Interviewer: The target is a glutaredoxin domain-containing protein from Microsporidia.

Target sequence: MEVLDHNDAFEELKEYDVVVGYESESNELCNMLRNAGVDYVEVNLGESERLKAEFMKHFNVSKLPVLIIKGSPVSGDPSDKIREYAEEREGDILRRIQSTVDPKRVTLFIKGSPENPKCGFTKTLMDILYSAGVTKDQIVYFDILSDEDVRRKLKEINSWPTFPQVYIGGRFIGGLDVVRKMSEKGELRREIQEII

Starting binder: EEEEEEEQEEEMDEDEMRELREQELALEEELAELQKKYEYLEERATNEEQFEKADIVLAEIIMLQVKLNRIRRKRERLEEDIR

Backbone model:
């Protein structure tokens, strides 16, 4: 009778990598996920037997609580699947950062974009870069407001707590103050020319 | 210079946290209204069509709870970063 895959809330749940469906409690699963640093959403199905049945049919689930990773219900012990997902997720985050960094350009991790900065530091950084002769073609950027995982990971891997974070030719240079000092010393224009 | 950039990052994080809290409160208000609507419909439902109508509202409640929990979790992580 009900068609869950047209205008149904359960279709929207497919946008989330990790879903916990439950009817009474989910504490053990959620604690495992939280301890592993895995983002997840919870779906409380205890209010309606009819909605519970629709959820279980939609996701091909045989019992609750259930852990669903990338649309697939996890059977058996969830510990291994959670660890596998967490490791894959971290690898994906690192690869996303690595693929953004261009060894022949200036790579910026910033709040907003070069054309629509969301932070005064980003605006100042762009002014310095353009004044040093950097062109739009020489810039690659990532808006860290769009991805909390990338934002947090960058602080860790670069041991640098703030943004912007700037790479020149694939090498992490630092933030705004470092770039400003390089510009004041005449070093910035030279560094940019060496990667072209 | 690193300390100055760190202080500015904290101020931007606090603005970001305020925005998240505003979103959280708006969703909590919407959720409260939908919960009242669900209770009204569920209490009065006597046939299949009326139960289905209540279940549609419950599905909306479930999706708002999902969105609300994500915002709360994002806020908690931002609070951790500031500390």
């Amino acid at each position: 009778m009900e068609v869950l895959d047209h205008n149904d809330a359960f279709e929207e749940l497919k946008e989330y990598d990790v879903v916990v469906g439950y009817e009474s409690e989910s504490n053990e699963l959620c604690n495992m996920l939280r301890n592993a640093g895995v983002d997840y959403v919870e779906v409380n199905l205890g209010e309606s037997e009819r909605l519970k049945a629709e959820f279980m049919k939609h996701f091909n689930v045989s019992k609750l609580p259930v852990l669903i990773i990338k649309g697939s219900p996890v059977s058996g012990d969830p510990s291994d699947k959670i660890r596998e997902y967490a490791e894959e997720r971290e690898g994906d985050i690192l690869r996303r950062i690595q693929s953004t960094v261009d060894p022949k350009r200036v790579t910026l991790f910033i709040k907003g974009s070069p054309e629509n900065p969301k932070c005064g530091f980003t605006k100042t950084l762009m002014d310095i870069l353009y004044s040093a002769g950097v062109t739009k073609d020489q810039i690659v950027y990532f808006d860290i407001l769009s991805d909390e995982d990338v934002r947090r990971k960058l602080k860790e891997i670069n041991s640098w707590p703030t943004f912007p974070q700037v790479y020149i030719g694939g090498r992490f240079i630092g933030g705004l103050d470092v770039v400003r000092k390089m510009s004041e010393k005449g070093e910035l224009r030279r560094e940019i020319q060496e990667i072209i | 210079e690193e300390e100055e950039e760190e202080e500015q990052e904290e101020e931007m994080d606090e603005d970001e946290m305020r925005e998240l809290r505003e979103q959280e409160l708006a969703l909590e208000e919407e959720l409260a209204e939908l919960q009242k609507k669900y209770e009204y419909l569920e209490e009065r439902a006597t046939n299949e069509e009326q139960f289905e109508k209540a279940d549609i509202v419950l599905a909306e409640i479930i999706m708002l709870q999902v969105k609300l929990n994500r915002i709360r979790r994002k806020r908690e992580r931002l609070e951790e970063d500031i500390r």

Designer: Both the structures and the binding changes are computational predictions, not measurements.

Interviewer: What happens with p.Asp13Gln, p.Val66Trp and p.Arg77Glu in the binder?

Designer: They are predicted to be very harmful, so the starting binder remains the parent. In it, Val66 rests against target Tyr16 and Val41, while Asp13 and Arg77 form salt bridges with target Arg151 and Asp39, respectively. Crowding by tryptophan and lost charge pairing could both hurt, but the mutant cannot be placed reliably enough to tell.

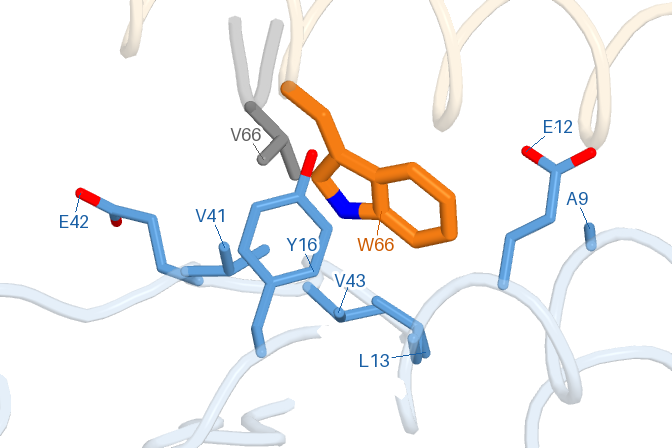
The p.Val66Trp site near target Tyr16 and Val41, with the old side chain gray, the new one orange and target residues blue. Each close-up shows one of several predicted models, with close polar atoms joined by dashes; the text counts only contacts that most of the models share.

Interviewer: How about p.Leu58Tyr, p.Arg73Gln and p.Arg77Thr?

Designer: This combination is predicted to be harmful and is dropped. Binder Tyr58 keeps leucine's contacts and adds a hydrogen bond to the backbone of target Asn44. Replacing the arginines, however, removes salt bridges to target Glu42 and Asp39. Those losses or tyrosine's bulk may outweigh the gain.

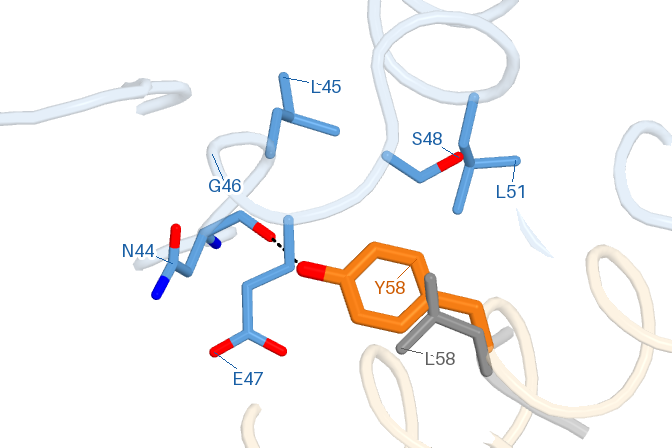
The p.Leu58Tyr site beside target Asn44, Glu47, Ser48 and Leu51.

Interviewer: And p.Leu58Pro, p.Lys67Tyr and p.Arg77Lys?

Designer: The parent stays, as these are predicted to be harmful. Binder Pro58 touches target Leu51 but loses target Glu47 and Ser48, and proline may distort the binder's second helix. Binder Tyr67 finds no stable partner. Binder Lys77 pairs with target Asp39 and Asp149, yet lies near the positive target residues Arg89 and Arg152.

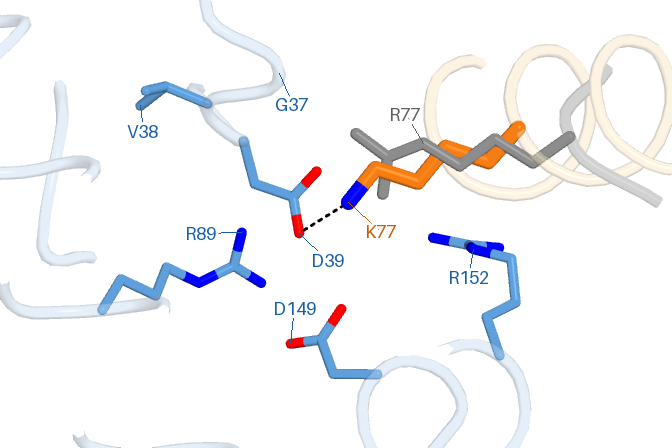
The p.Arg77Lys site among target Asp39, Arg89, Asp149 and Arg152.

Interviewer: What do p.Glu9Asp, p.Glu16Asp and p.Arg70Ala do?

Designer: They are predicted to be harmless, with no gain to carry forward. Binder Glu9 reaches target Lys111, Arg151 and Lys155, whereas the shorter aspartate reaches only the first. Binder Asp16 loses the bridge to target Arg151, and alanine only grazes target Tyr16. New packing on target Leu13 and Leu51 may compensate.

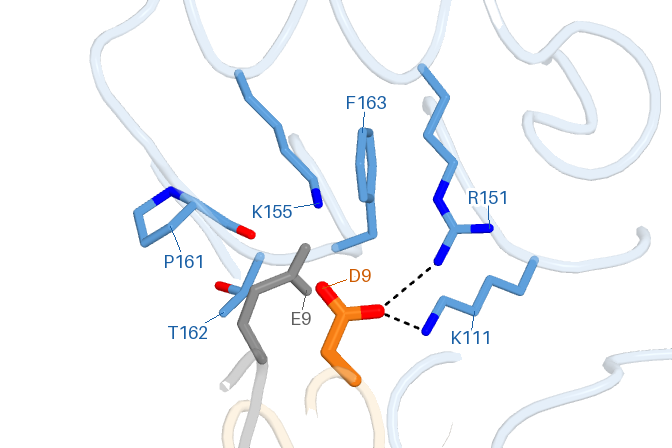
The p.Glu9Asp site with target Lys111, Arg151 and Lys155.

Interviewer: What about p.Ile62Phe with p.Lys74His?

Designer: The pair is predicted to be harmful and is discarded. Binder His74 still touches target Glu148, and Phe62 adds target Leu51 to isoleucine's contact with target Val43. But binder Asp55 loses its hydrogen bond to target Ser48, and binder Leu58 leaves target Glu47, suggesting that the ring displaces its neighbours.

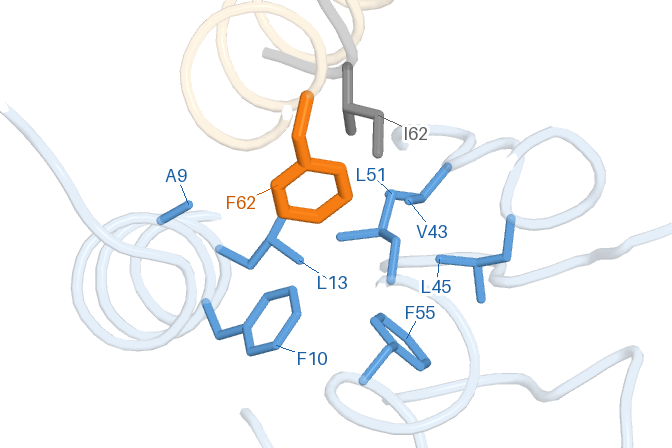
The p.Ile62Phe site near target Val43 and Leu51.

Interviewer: How do p.Glu1Leu and p.Lys67Phe fare?

Designer: They are predicted to be harmless, leaving the parent in place. Leucine replaces a likely repulsion from target Asp177 with packing. Binder Lys67 hardly reaches target Glu12, and phenylalanine makes no lasting contact. Gains and losses elsewhere may cancel.

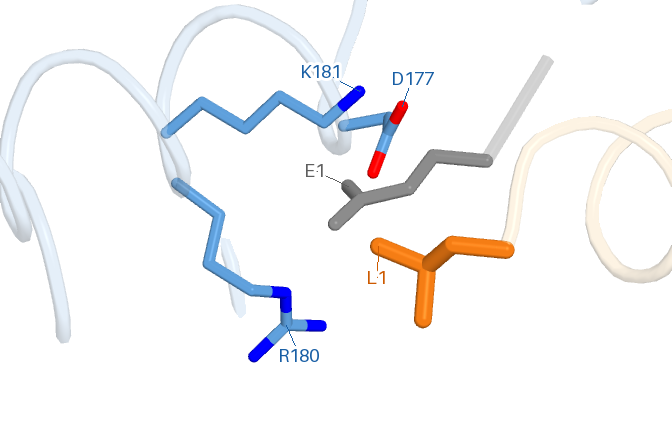
The p.Glu1Leu site beside target Asp177 and Arg180.

Interviewer: And p.Gln8Met with p.Lys74Tyr?

Designer: This pair is also predicted to be harmless and is not kept. Methionine lies against target Phe121 just as glutamine does. Tyrosine retains lysine's contact with target Glu148 and adds a hydrogen bond to target Arg151, which may be worth little where water competes for it.

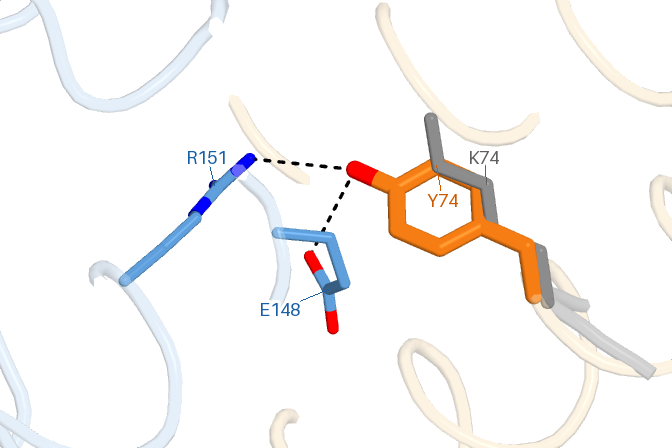
The p.Lys74Tyr site with target Glu148 and Arg151.

Interviewer: What comes of p.Glu9Ser, p.Glu16Thr and p.Leu58Tyr?

Designer: Together they are predicted to be harmful, so the parent stands. Both glutamates' salt bridges disappear, leaving a serine hydrogen bond to target Lys111. Tyrosine bonds to the target backbone at Asn44 and Glu47. Lost negative charge is a plausible cause, though tyrosine now appears in two unfavourable designs and could share the blame.

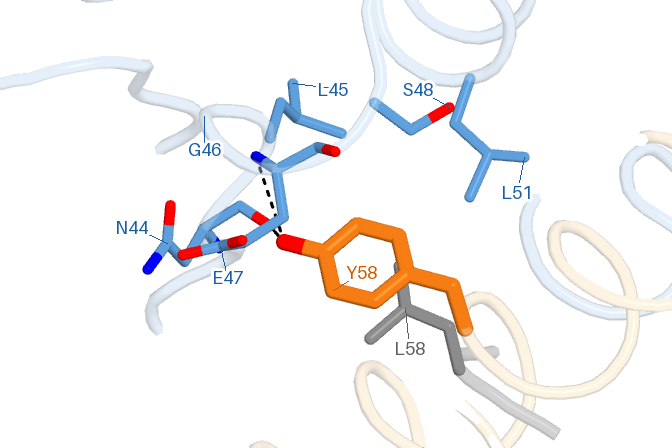
The p.Leu58Tyr site facing target Asn44, Glu47 and Leu51.

Interviewer: What about p.Gln8Lys and p.Met63Glu?

Designer: These are predicted to be severely harmful and are dropped. In the parent, Gln8 touches target Phe121, and Met63 nestles against target Ala9, Glu12 and Leu13. No dependable bound structure emerges for the mutant. My inference is that glutamate suits this partly nonpolar, already acidic patch poorly, although the lysine may contribute.

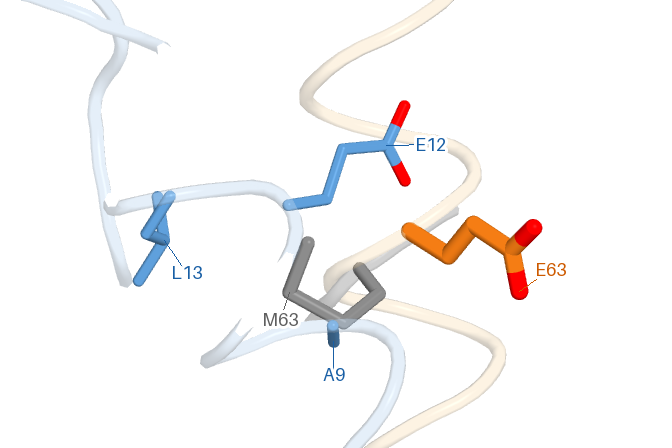
The p.Met63Glu site against target Ala9, Glu12 and Leu13.

Interviewer: And p.Phe51Lys with p.Asp55Phe?

Designer: The pair is predicted to be helpful, and this design becomes the parent. Binder Asp55 makes polar contacts with target Ser48 and Arg50; phenylalanine instead packs against target His6, Arg50, Leu51 and Glu54. Binder Glu52 takes over the salt bridge to that arginine. Binder position 51 makes little contact either way, so surface buried by the new ring is the likelier explanation, though neither mutation is tested alone.

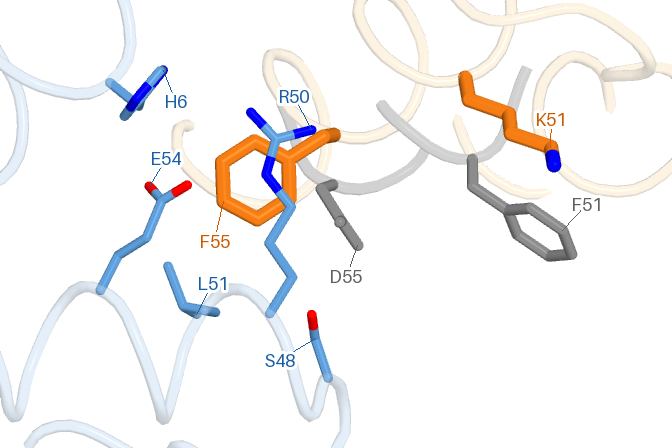
The p.Asp55Phe and p.Phe51Lys sites with target His6, Arg50, Leu51 and Glu54.

Interviewer: How do p.Glu2Tyr, p.Asp13Trp and p.Val66Trp compare with that parent?

Designer: They are predicted to be very harmful and go no further. The parent's Glu2 brushes target Asp177, its Asp13 pairs with target Arg151, and its Val66 sits on target Val41 and Val43. The mutant's placement is uncertain. As in the first design, binder Asp13 and Val66 change together, so lost charge and excess bulk remain inseparable suspects.

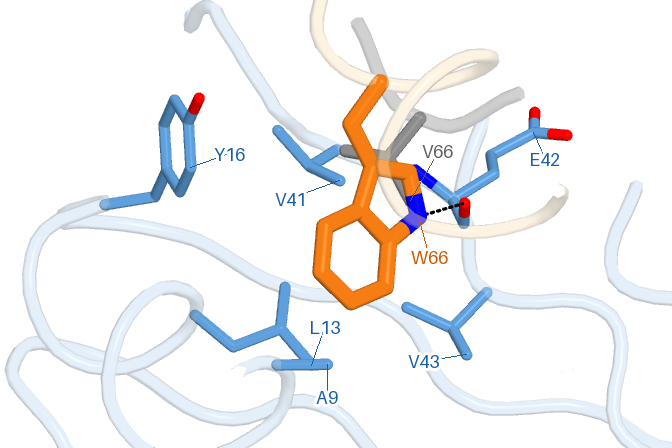
The p.Val66Trp site near target Tyr16, Val41 and Val43.

Interviewer: What do p.Met12Asp, p.Asn69Gln and p.Asp81Gln bring?

Designer: They are predicted to be helpful, and all three pass into the new parent. Aspartate adds a salt bridge to target Lys111, which methionine merely touches. Binder Gln69, longer than the unengaged asparagine, reaches target Val41 and Glu42 and hydrogen bonds to the latter's backbone. Binder Gln81 gives up a bridge to target Arg152 but removes a negative charge near target Glu148. Each could contribute.

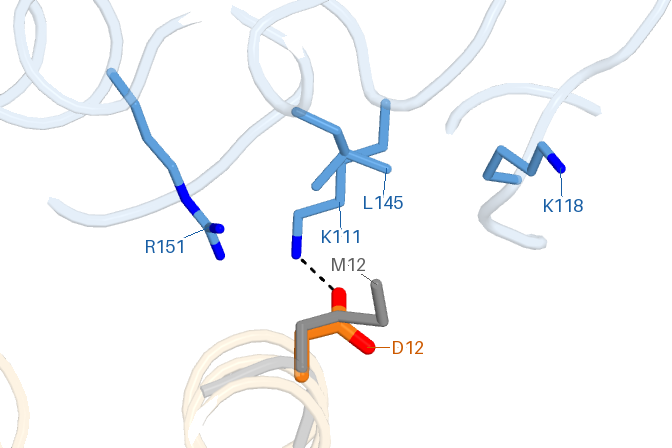
The p.Met12Asp site beside target Lys111 and Lys118.

Interviewer: Then p.Asp12Phe and p.Lys74Gln?

Designer: The parent is retained, since these are predicted to be harmless but no better. Phenylalanine trades the bridge to target Lys111 for packing on target Lys118, while glutamine loses contact with target Glu148. That bridge therefore seems replaceable.

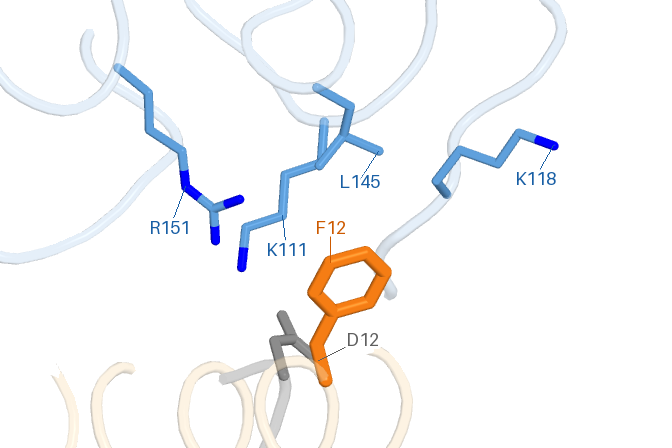
The p.Asp12Phe site with target Lys111 and Lys118.

Interviewer: What about p.Glu5Arg, p.Glu9Gln and p.Lys67Arg?

Designer: This set is predicted to be harmless and is not adopted. Binder Arg5 turns a repulsion from target Asp177 into a salt bridge, and binder Arg67 pairs with target Glu12. Binder Gln9 still touches target Thr162 but forfeits glutamate's bridges. The electrostatic changes may offset one another.

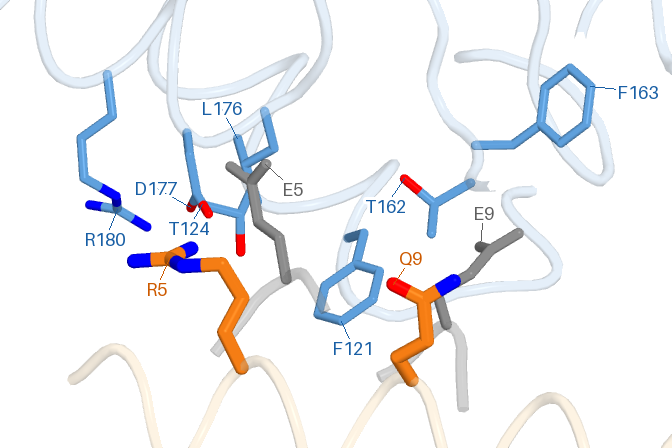
The p.Glu5Arg and p.Glu9Gln sites near target Phe121, Thr162 and Asp177, with the old binder overlaid on the new pose.

Interviewer: And p.Glu2Met with p.Arg77His?

Designer: This combination is predicted to be helpful and gives the next parent. Binder position 2 exchanges a backbone hydrogen bond to target Asp177 for packing on target Trp160, a natural partner for methionine. Histidine loses arginine's salt bridges but packs against and hydrogen bonds to target Asp39. Being mostly neutral, it may also ease repulsion from target Arg152. Either mutation could account for the gain.

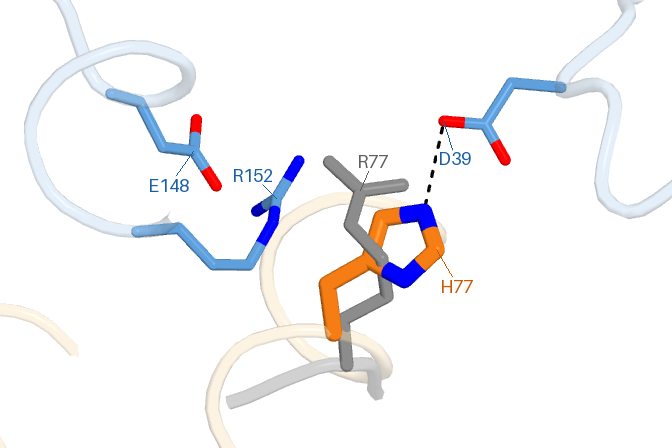
The p.Arg77His site among target Asp39, Glu148 and Arg152.

Interviewer: How do p.Glu1Ser, p.Glu5Met and p.Gln8Asp fare?

Designer: They are predicted to be harmless, and the parent stays. Serine loses a salt bridge to target Arg180. Methionine touches target Asp177 but gives up glutamate's hydrogen bonds, while aspartate keeps the contact with target Phe121. New hydrogen bonds from binder Gln81 to target Glu148 and Lys155 may help balance the losses.

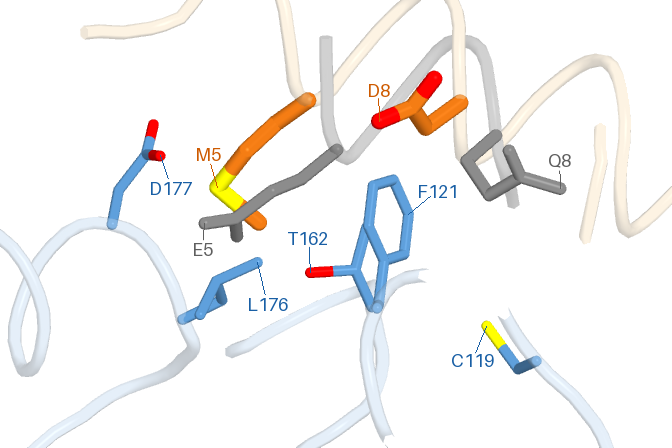
The p.Glu5Met and p.Gln8Asp sites with target Phe121, Thr162 and Asp177.

Interviewer: Which design is best overall?

Designer: The one carrying p.Glu2Met, p.Met12Asp, p.Phe51Lys, p.Asp55Phe, p.Asn69Gln, p.Arg77His and p.Asp81Gln. It is predicted to bind far better than the starting binder, with a confidently modelled interface.

Its sequence: EMEEEEEQEEEDDEDEMRELREQELALEEELAELQKKYEYLEERATNEEQKEKAFIVLAEIIMLQVKLQRIRRKREHLEEQIR

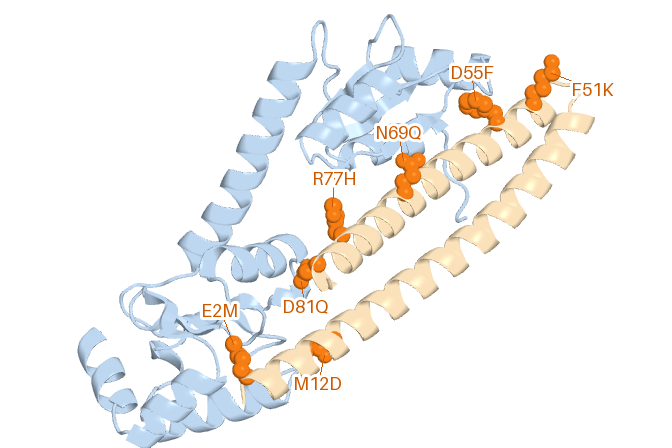
The whole final complex, with the target pale blue, the binder pale orange and mutated side chains as orange spheres.

Interviewer: What does this target want from a binder?

Designer: The predictions favor a nonpolar face on the binder's second helix: Phe55 against target His6 and Leu51, Leu58 and Ile62 around target Leu51 and Val43, and Met63 and Val66 against target Leu13 and its neighbours. Further along, they favor polar side chains, with binder Gln69 reaching the backbone of target Glu42 and binder His77 meeting target Asp39.

On the first helix, they favor acids at binder positions 9, 12, 13 and 16, facing target Lys111, Arg151 and Lys155, although several of these bridges appear dispensable. Binder Met2 covers target Trp160, and binder Glu5 and Gln8 touch target Phe121 while tolerating some substitutions.

They disfavor designs with large aromatics at binder positions 58, 62 or 66, proline at 58, glutamate at 63, or no acid at 13. Since every mutation comes with others, these preferences for individual positions remain inferences.